Student: The target is a YCII-related domain-containing protein from Dermacoccaceae, and the binder is an antibody Fv.

Target sequence: MAIFTVQYTYTDDDAGRDKLRAEHREYLSGQEGVLLSGPYLDYPAGALIVVRAEDEDALNTVMDADPFYREQLVAERVVREYKPVLGRQSAGFIEE

Starting design: VH: EVQLVESGGSVVQPGRALRLSCAASGITSSSSRMYWVRQAPGKGLEWLGVIFNNPNNMYYADSVKGRFTISRDNSKNTLYLQMNSLRIEDTAVYYCAKDTFSVESDYFYIDVWGQGTTVTVSS VL: QSVLTQPRSVSGSPGQSVTISCTGTSSDVGNLNYVSWYQQHPGKAPKFMIYDATKRASGVPDRFSGSKSGNTASLIISGLQAEDEADYYCSSRLGYPYYVFGGGTQLTVL

Predicted structure:
Amino acid sequence: MAIFTVQYTYTDDDAGRDKLRAEHREYLSGQEGVLLSGPYLDYPAGALIVVRAEDEDALNTVMDADPFYREQLVAERVVREYKPVLGRQSAGFIEE
Amino acid sequence: EVQLVESGGSVVQPGRALRLSCAASGITSSSSRMYWVRQAPGKGLEWLGVIFNNPNNMYYADSVKGRFTISRDNSKNTLYLQMNSLRIEDTAVYYCAKDTFSVESDYFYIDVWGQGTTVTVSS
Amino acid sequence: QSVLTQPRSVSGSPGQSVTISCTGTSSDVGNLNYVSWYQQHPGKAPKFMIYDATKRASGVPDRFSGSKSGNTASLIISGLQAEDEADYYCSSRLGYPYYVFGGGTQLTVL
């Protein structure tokens, strides 16, 4: 299992995201591999999502089904494999 | 307890400039986005603009863009509104405000308002 | 701005219920799930009352409630009291990071 950072940059369709926000939150909450998710507090609008998956193909399958991505509300999705090394919470990301 | 106190409102002539201040207490300015909102006599609330925790990141309503500048000094917990080329229609009570983040919805709401400072633009 | 439409005024008698509507007139306002409501007495600053369309801010009496259906949000005041006489504004985002207020509704308690 690998860990990936997924960074969203949203489109300007803020009303579209408002309509789908509850569905988006429910989808990510139901994904066991989603370890952390939250919006950036600055502009432009975006989010960081930290996901455990077998590989990048498995990751993309999970992220493609996100209502925000599926409905074309994400202008750019950047995926990078990530290794949590330091921090009080790093042990929570490390699995057997 | 969060408190916001505006100052600097006065009577000025058209074409002049005025700078408003907003002193914040009970928050760190680095944790909240700050807003200016005005209300002309007998009229509704008009959103003027926002400044983010990064003080180089500001956005304005079309009605004041190019004439008004929002700034903040995070070390003093103070928000400013520089108003240039004032017009009679800029006569209003000017409020500063801050938002809060709702983790339940991932959404920001203006939750704390100052008491306002009055600007009168008159010949 | 008129992208959030409110009635100009509403009235009610003490003990009755009143409803103040807020209707989105543009697709840019979204579905109003995230509307906030503010109360303003004459000469005073706005007071934060409702957020997330339905949730009361801290210290707001439970006779104030919010609801949403389609592109209309509603502020409902039950058990109307004389001190509820005020102006009421809805607010929503209008294309992040911009916000908009409704035109305001004057509530008169008869």

How does the design sit?

Tutor: All structures and outcomes here are computed predictions about the interface, not measurements. Numbering is sequential along each chain; binder residues carry VH or VL, and the rest are the target's.

One part of the site is helical and charged: VL R93 pairs with D14 and D18, and VH D106 with R25. The other runs from strand residue P39 through the L41 to A45 loop, met by VH F52, Y59, F101 and F108 and VL Y96 and P97.

Student: The first step is VH S32N, at a CDR-H1 serine with no steady target contact. Does binding survive intact?

Tutor: No, it is predicted to weaken. The variant has no reliable placement on the target, and contacts don't explain why.

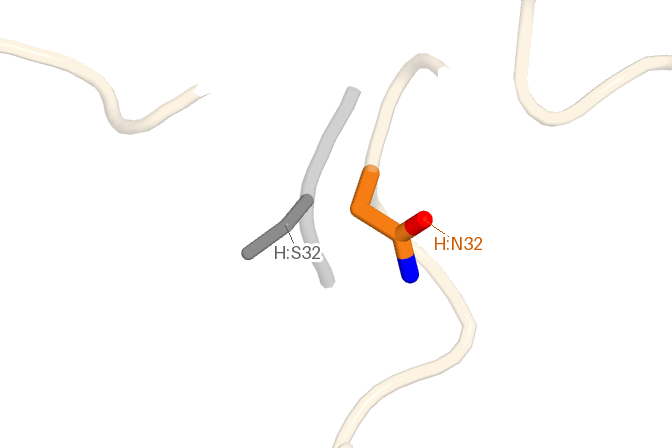
VH S32N, with no target residue close enough to draw; close-ups show old side chains gray, new ones orange and target residues blue. Each close-up shows one of several predicted models, with close polar atoms joined by dashes; the text counts only contacts that most of the models share.

Student: What about complex formation with VH D106R + VL R93H? The CDR-H3 aspartate pairs with R25 and touches P39; the CDR-L3 arginine pairs with D14 and D18, near R21.

Tutor: It is predicted to be disfavoured, with no dependable pose. Arginine facing R25 probably repels, and mostly neutral histidine would poorly replace a positive charge. Either could be responsible.

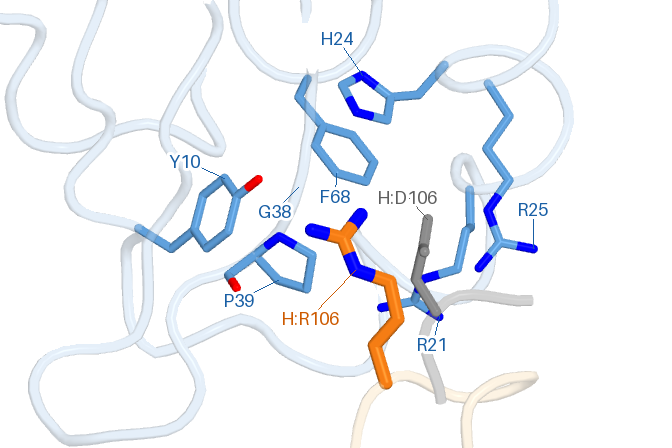
VH D106R amid target residues including R21, R25 and P39.

Student: Does VH F108H + VL D28N + VL Y34F weaken or strengthen binding? VH F108 rests on L41, VL D28 grazes A15, and VL Y34 lies against D18 and R21.

Tutor: It weakens predicted binding and leaves the placement uncertain. Histidine may suit leucine less well, and phenylalanine lacks a hydroxyl for charged neighbours, but the changes can't be separated.

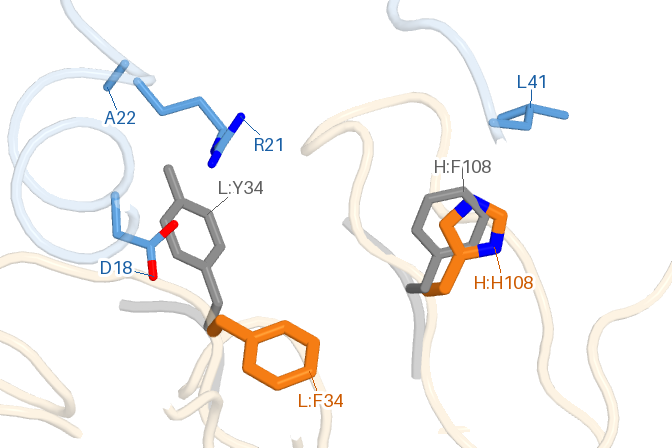
VL Y34F and VH F108H, overlaid on the earlier pose, with D18, R21, A22 and L41.

Student: Imagine VH Y59R + VH D106K + VL S27G. The tyrosine touches Y43, the aspartate pairs with R25, and the serine brushes A15. How would affinity compare?

Tutor: It is expected to be lower, and no convincing pose emerges. A positive charge again faces R25, though losing the ring beside Y43 could also matter.

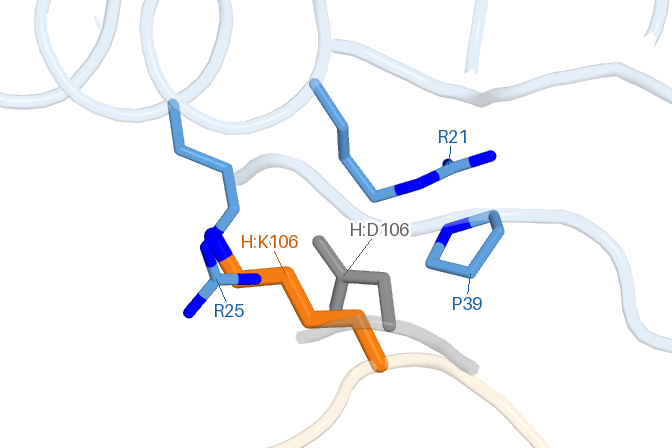
VH D106K, overlaid on the earlier pose, with R21, R25 and P39.

Student: VH R33 in CDR-H1 only skims L41. How does affinity respond to VH R33F?

Tutor: Predicted affinity falls, with no trustworthy pose. A nearby leucine doesn't guarantee room for a ring; this spot may need a flexible, polar side chain.

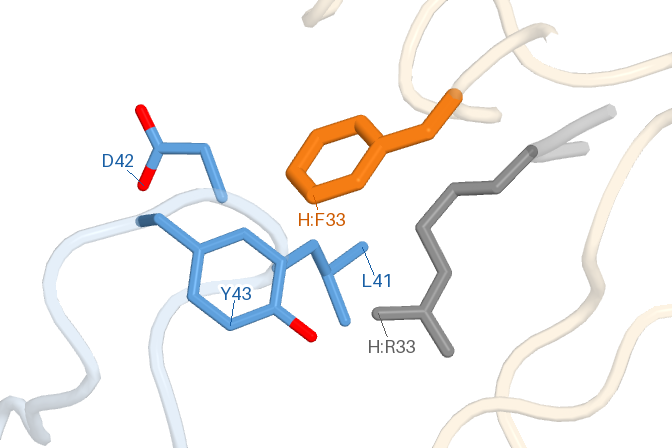
VH R33F with L41, D42 and Y43.

Student: Does VH D106I + VL G95H sacrifice binding strength? The aspartate meets R25 and P39, and the CDR-L3 glycine just reaches D14.

Tutor: Yes, in the prediction, and the pose is unresolved. Isoleucine cannot form the salt bridge, and histidine might crowd its loop.

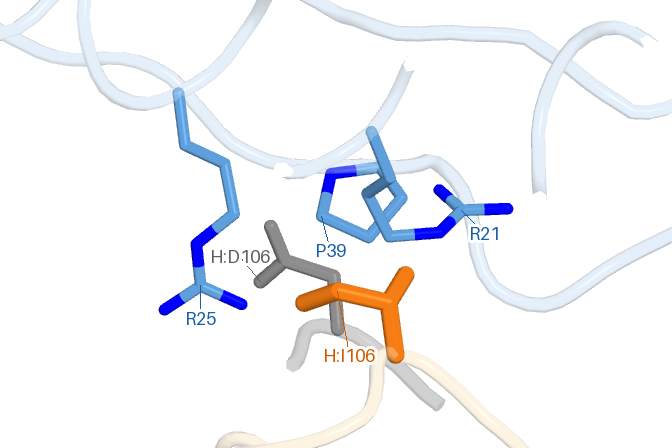
VH D106I with R21, R25 and P39.

Student: VL P97 sits against Y43. Does binding survive VL P97I?

Tutor: No, modelled binding weakens, without a clear pose. Isoleucine is also nonpolar, so proline's shape or its restraint on CDR-L3 may be what counts.

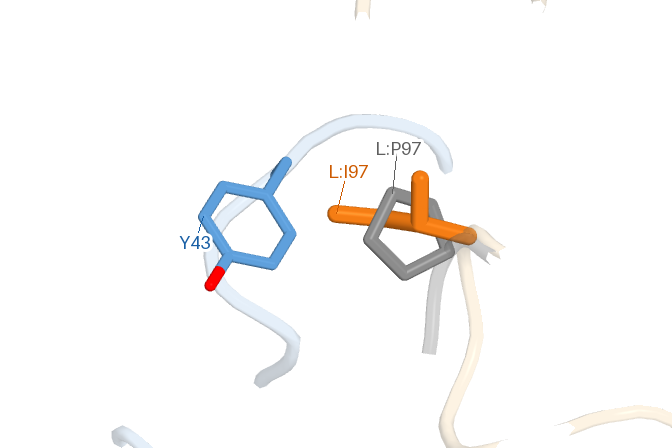
VL P97I, overlaid on the earlier pose, with Y43.

Student: VL Y96 touches D14, Y43 and A45, and hydrogen-bonds to D42's backbone and, through its own backbone, to D14. What does VL Y96W do to complex formation?

Tutor: It is predicted to be about unaffected, so the template stays. Tryptophan loses those hydrogen bonds but lies against D42, Y43 and A45. Among other shifts, VH D106 gains a salt bridge with R21 while VL Y34 leaves it. Gains and losses seem to cancel.

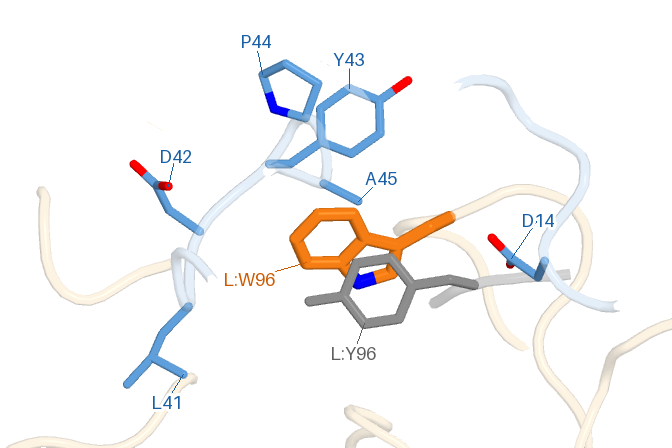
VL Y96W with D14 and L41 through A45.

Student: Does VH F101Y + VL G30I + VL R93N weaken or strengthen binding? The phenylalanine touches P39, the glycine grazes A15, and the arginine pairs with D14 and D18.

Tutor: It is expected to weaken it, with no settled pose. Removing the positive charge beside those aspartates is a plausible cause, though not an isolated one.

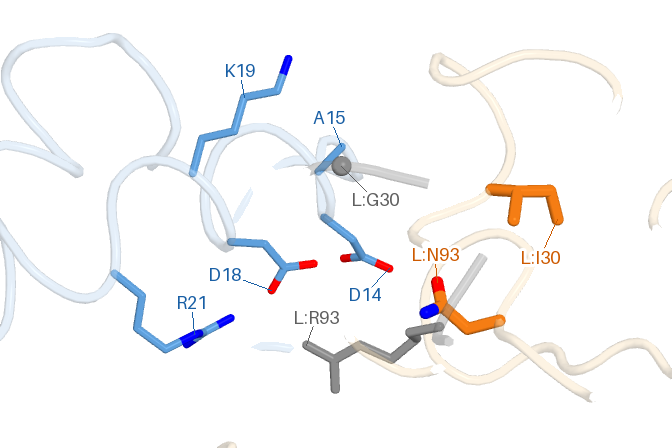
VL R93N and VL G30I with D14, A15, D18, K19 and R21.

Student: Suppose only VL Y96I differs, replacing the tyrosine that spans D14 and the target's loop. How would affinity compare?

Tutor: Predicted affinity is lower than the template's, and the placement is unreliable. Isoleucine lacks the ring and hydroxyl, and apparently nothing compensates.

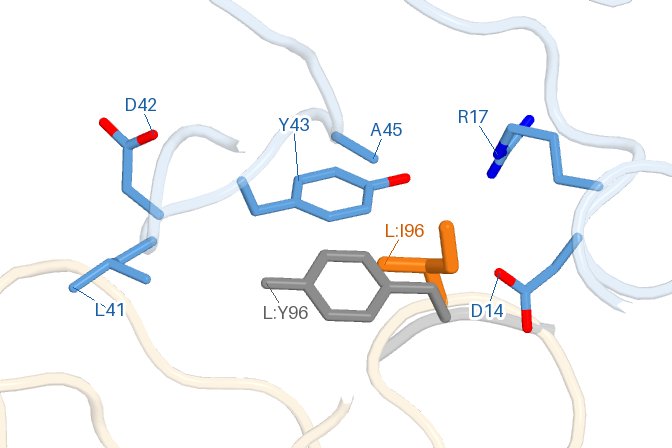
VL Y96I, overlaid on the earlier pose, with target residues including D14, D42, Y43 and A45.

Student: How does affinity change with VH D106E + VL A57P? The aspartate pairs with R25 and touches P39; the CDR-L2 alanine makes no lasting contact.

Tutor: Predicted affinity rises, and this becomes the template. Glutamate keeps both contacts and also lies along R25, while the proline stays off the target. VH R33 and VH N57 gain hydrogen bonds to the backbones of L41 and Y43, although VL contacts with K19 and R21 go. The longer acid may fit better, but the pair shares the credit.

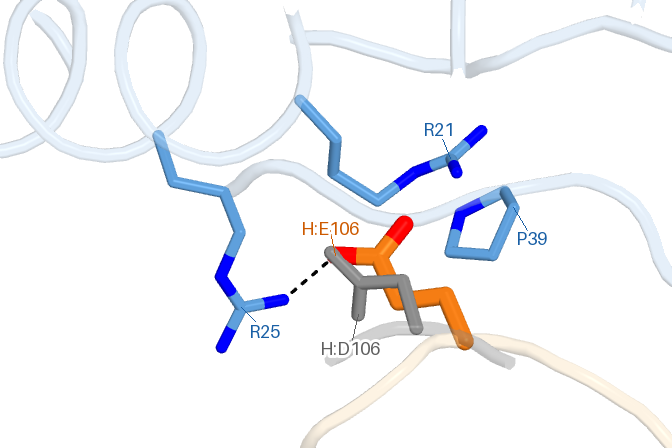
VH D106E with R21, R25 and P39.

Student: VH R33 now hydrogen-bonds to L41's backbone. Does VH R33Y sacrifice strength?

Tutor: Yes, the predicted loss is large, and no credible pose remains. As with phenylalanine, a rigid ring probably can't reproduce arginine's reach and hydrogen bonding.

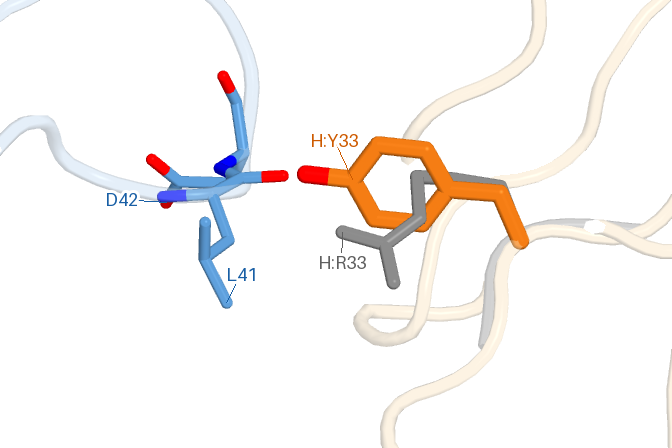
VH R33Y, overlaid on the earlier pose, with L41 and D42.

Student: Does binding survive VH N57Q + VH T100I + VL G95S? The CDR-H2 asparagine bonds to Y43's backbone, the threonine has no steady contact, and the glycine brushes D14.

Tutor: Yes, and it is predicted to improve, so all three carry forward. Glutamine keeps the bond and also leans on Y43, isoleucine stays clear, and serine still only brushes D14. VH S105's backbone and VH E106 now engage R21. The added contacts may help, but no change is tested alone.

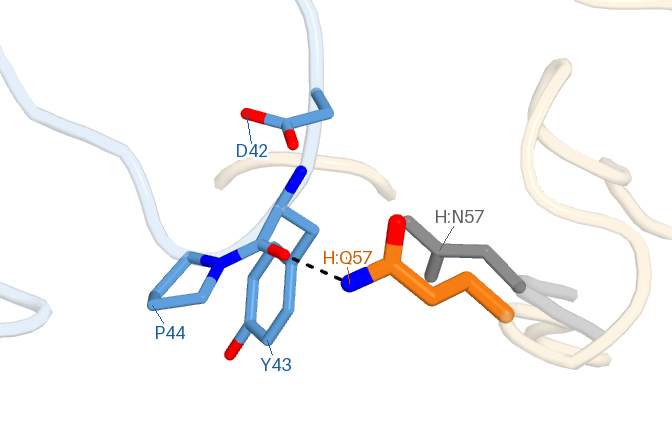
VH N57Q with D42, Y43 and P44.

Student: What of complex formation with VH Q57V + VL Y96V? Both old residues touch Y43 and bond to the target loop's backbone; the tyrosine also meets D14 and A45.

Tutor: It is predicted to be about the same, and the template stands. VH V57 touches Y43 without the bond, and VL V96 only skims D12 and D14. VH R33, Y59 and S105 lose contacts, while the backbones of VH N53 and N54 bond to D42. That rearrangement may offset losing the tyrosine.

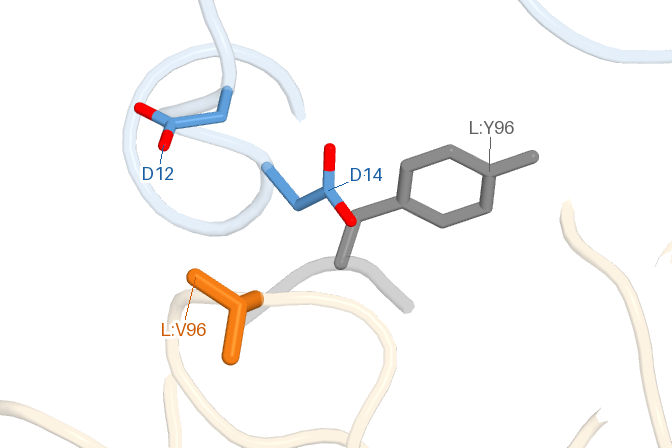
VL Y96V with D12 and D14, the old binder overlaid on the new pose.

Student: VH Y107 in CDR-H3 has no steady contact. Does VH Y107Q weaken or strengthen binding?

Tutor: It strengthens predicted binding and joins the template. Glutamine lightly touches D18 and R21, and VL S95 gains a hydrogen bond to D14. A slimmer polar residue may suit this charged patch.

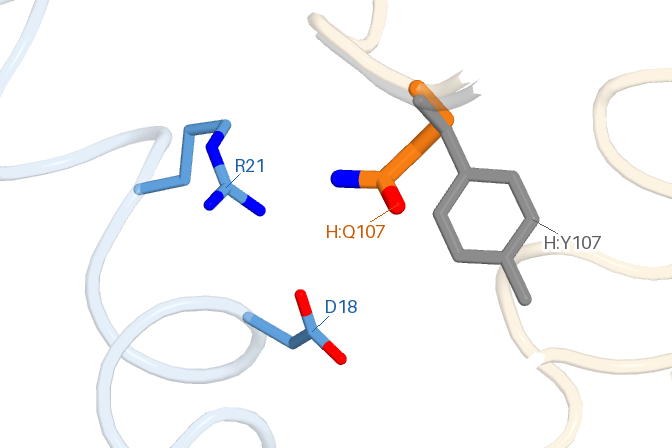
VH Y107Q with D18 and R21.

Student: Imagine VH E104Q + VL Y96G. The glutamate grazes R25; the tyrosine bonds to D14 and the L41 and D42 backbones, and touches D42, Y43 and A45. How would affinity compare?

Tutor: It is modelled as lower. Glutamine still grazes R25, but glycine keeps only the backbone bond to D14. VL S95 loses its bond, while VL Y34 gains one to R21. The uncompensated loss of loop contacts is the likely cost.

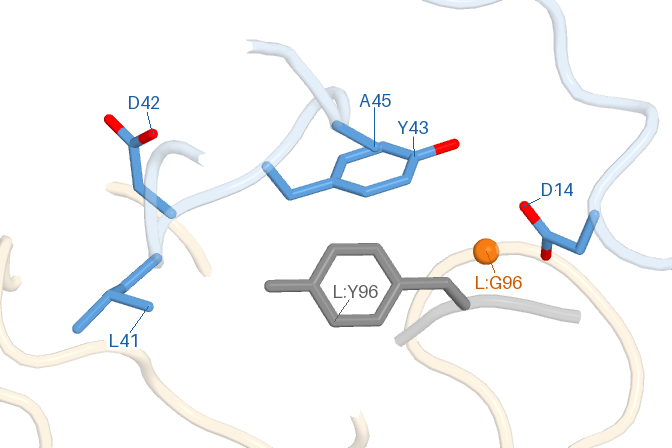
VL Y96G with D14, L41, D42, Y43 and A45.

Student: And VH E104Q alone, at that glancing contact with R25?

Tutor: Predicted affinity holds steady, so the template is unchanged. The glutamine's backbone bonds to R25, and VL Y34 bonds to R21. This charge seems dispensable, which points to VL Y96G for the previous drop.

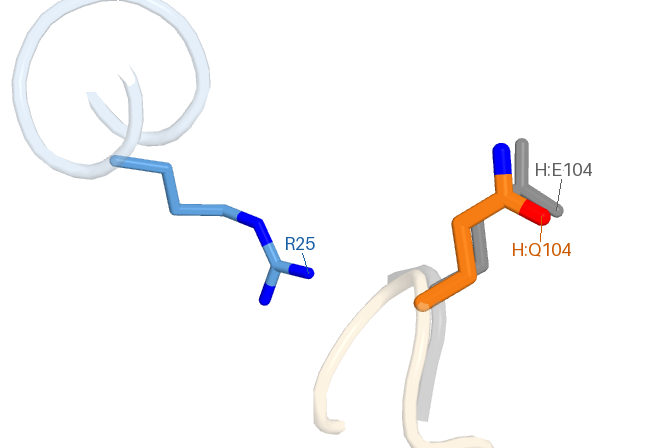
VH E104Q with R25.

Student: VL G30 in CDR-L1 now has no steady contact. Does VL G30V sacrifice strength?

Tutor: No, predicted strength improves, and the change is kept. Valine makes no steady contact either. VL Y34 bonds to R21, but it did so in the previous step without benefit, so contacts don't explain the gain.

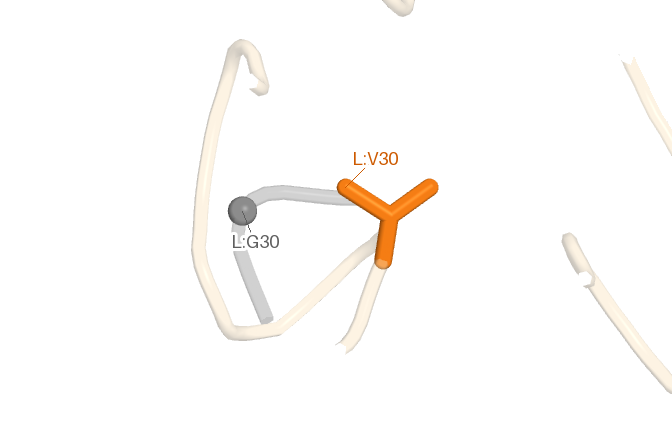
VL G30V, the old binder overlaid on the new pose, with no target residue close enough to draw.

Student: Which design is best overall?

Tutor: That one, with VH N57Q + T100I + D106E + Y107Q and VL G30V + A57P + G95S. It is predicted to bind far better than the start, with moderate confidence in its interface.

Final design: VH: EVQLVESGGSVVQPGRALRLSCAASGITSSSSRMYWVRQAPGKGLEWLGVIFNNPNQMYYADSVKGRFTISRDNSKNTLYLQMNSLRIEDTAVYYCAKDIFSVESEQFYIDVWGQGTTVTVSS VL: QSVLTQPRSVSGSPGQSVTISCTGTSSDVVNLNYVSWYQQHPGKAPKFMIYDATKRPSGVPDRFSGSKSGNTASLIISGLQAEDEADYYCSSRLSYPYYVFGGGTQLTVL

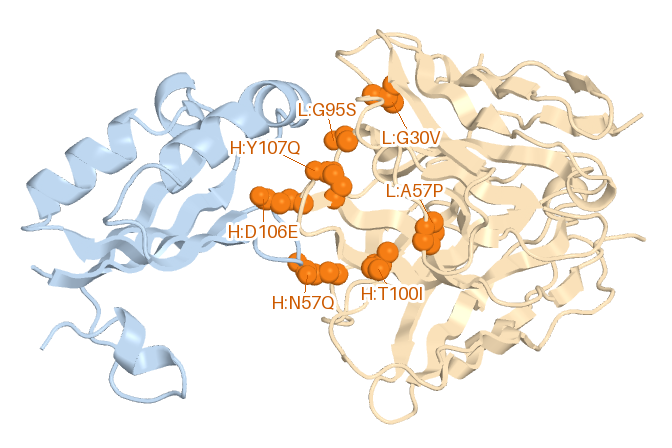
The final complex, target pale blue and binder pale orange, with side chains that differ from the start as orange spheres.

Student: What does this target want from a binder?

Tutor: On the charged side, the predictions favor an acid at VH 106 for R25, arginine at VL 93 for D18, and polar partners at VH 107, VL 34 and VL 95 around D14, D18 and R21. Much of that evidence comes from combined changes.

Along P39 to A45, they favor keeping the aromatic cover of VH F52, Y59, F101 and F108, proline at VL 97, and backbone hydrogen bonds from VH R33 and Q57. VL 96 suits tyrosine or tryptophan; a smaller residue holds level only alongside VH Q57V and rearranged contacts.

They argue against rings at VH 33, asparagine at VH 32, positive or nonpolar residues at VH 106, removing the charge at VL 93, and shrinking VL 96 without compensation.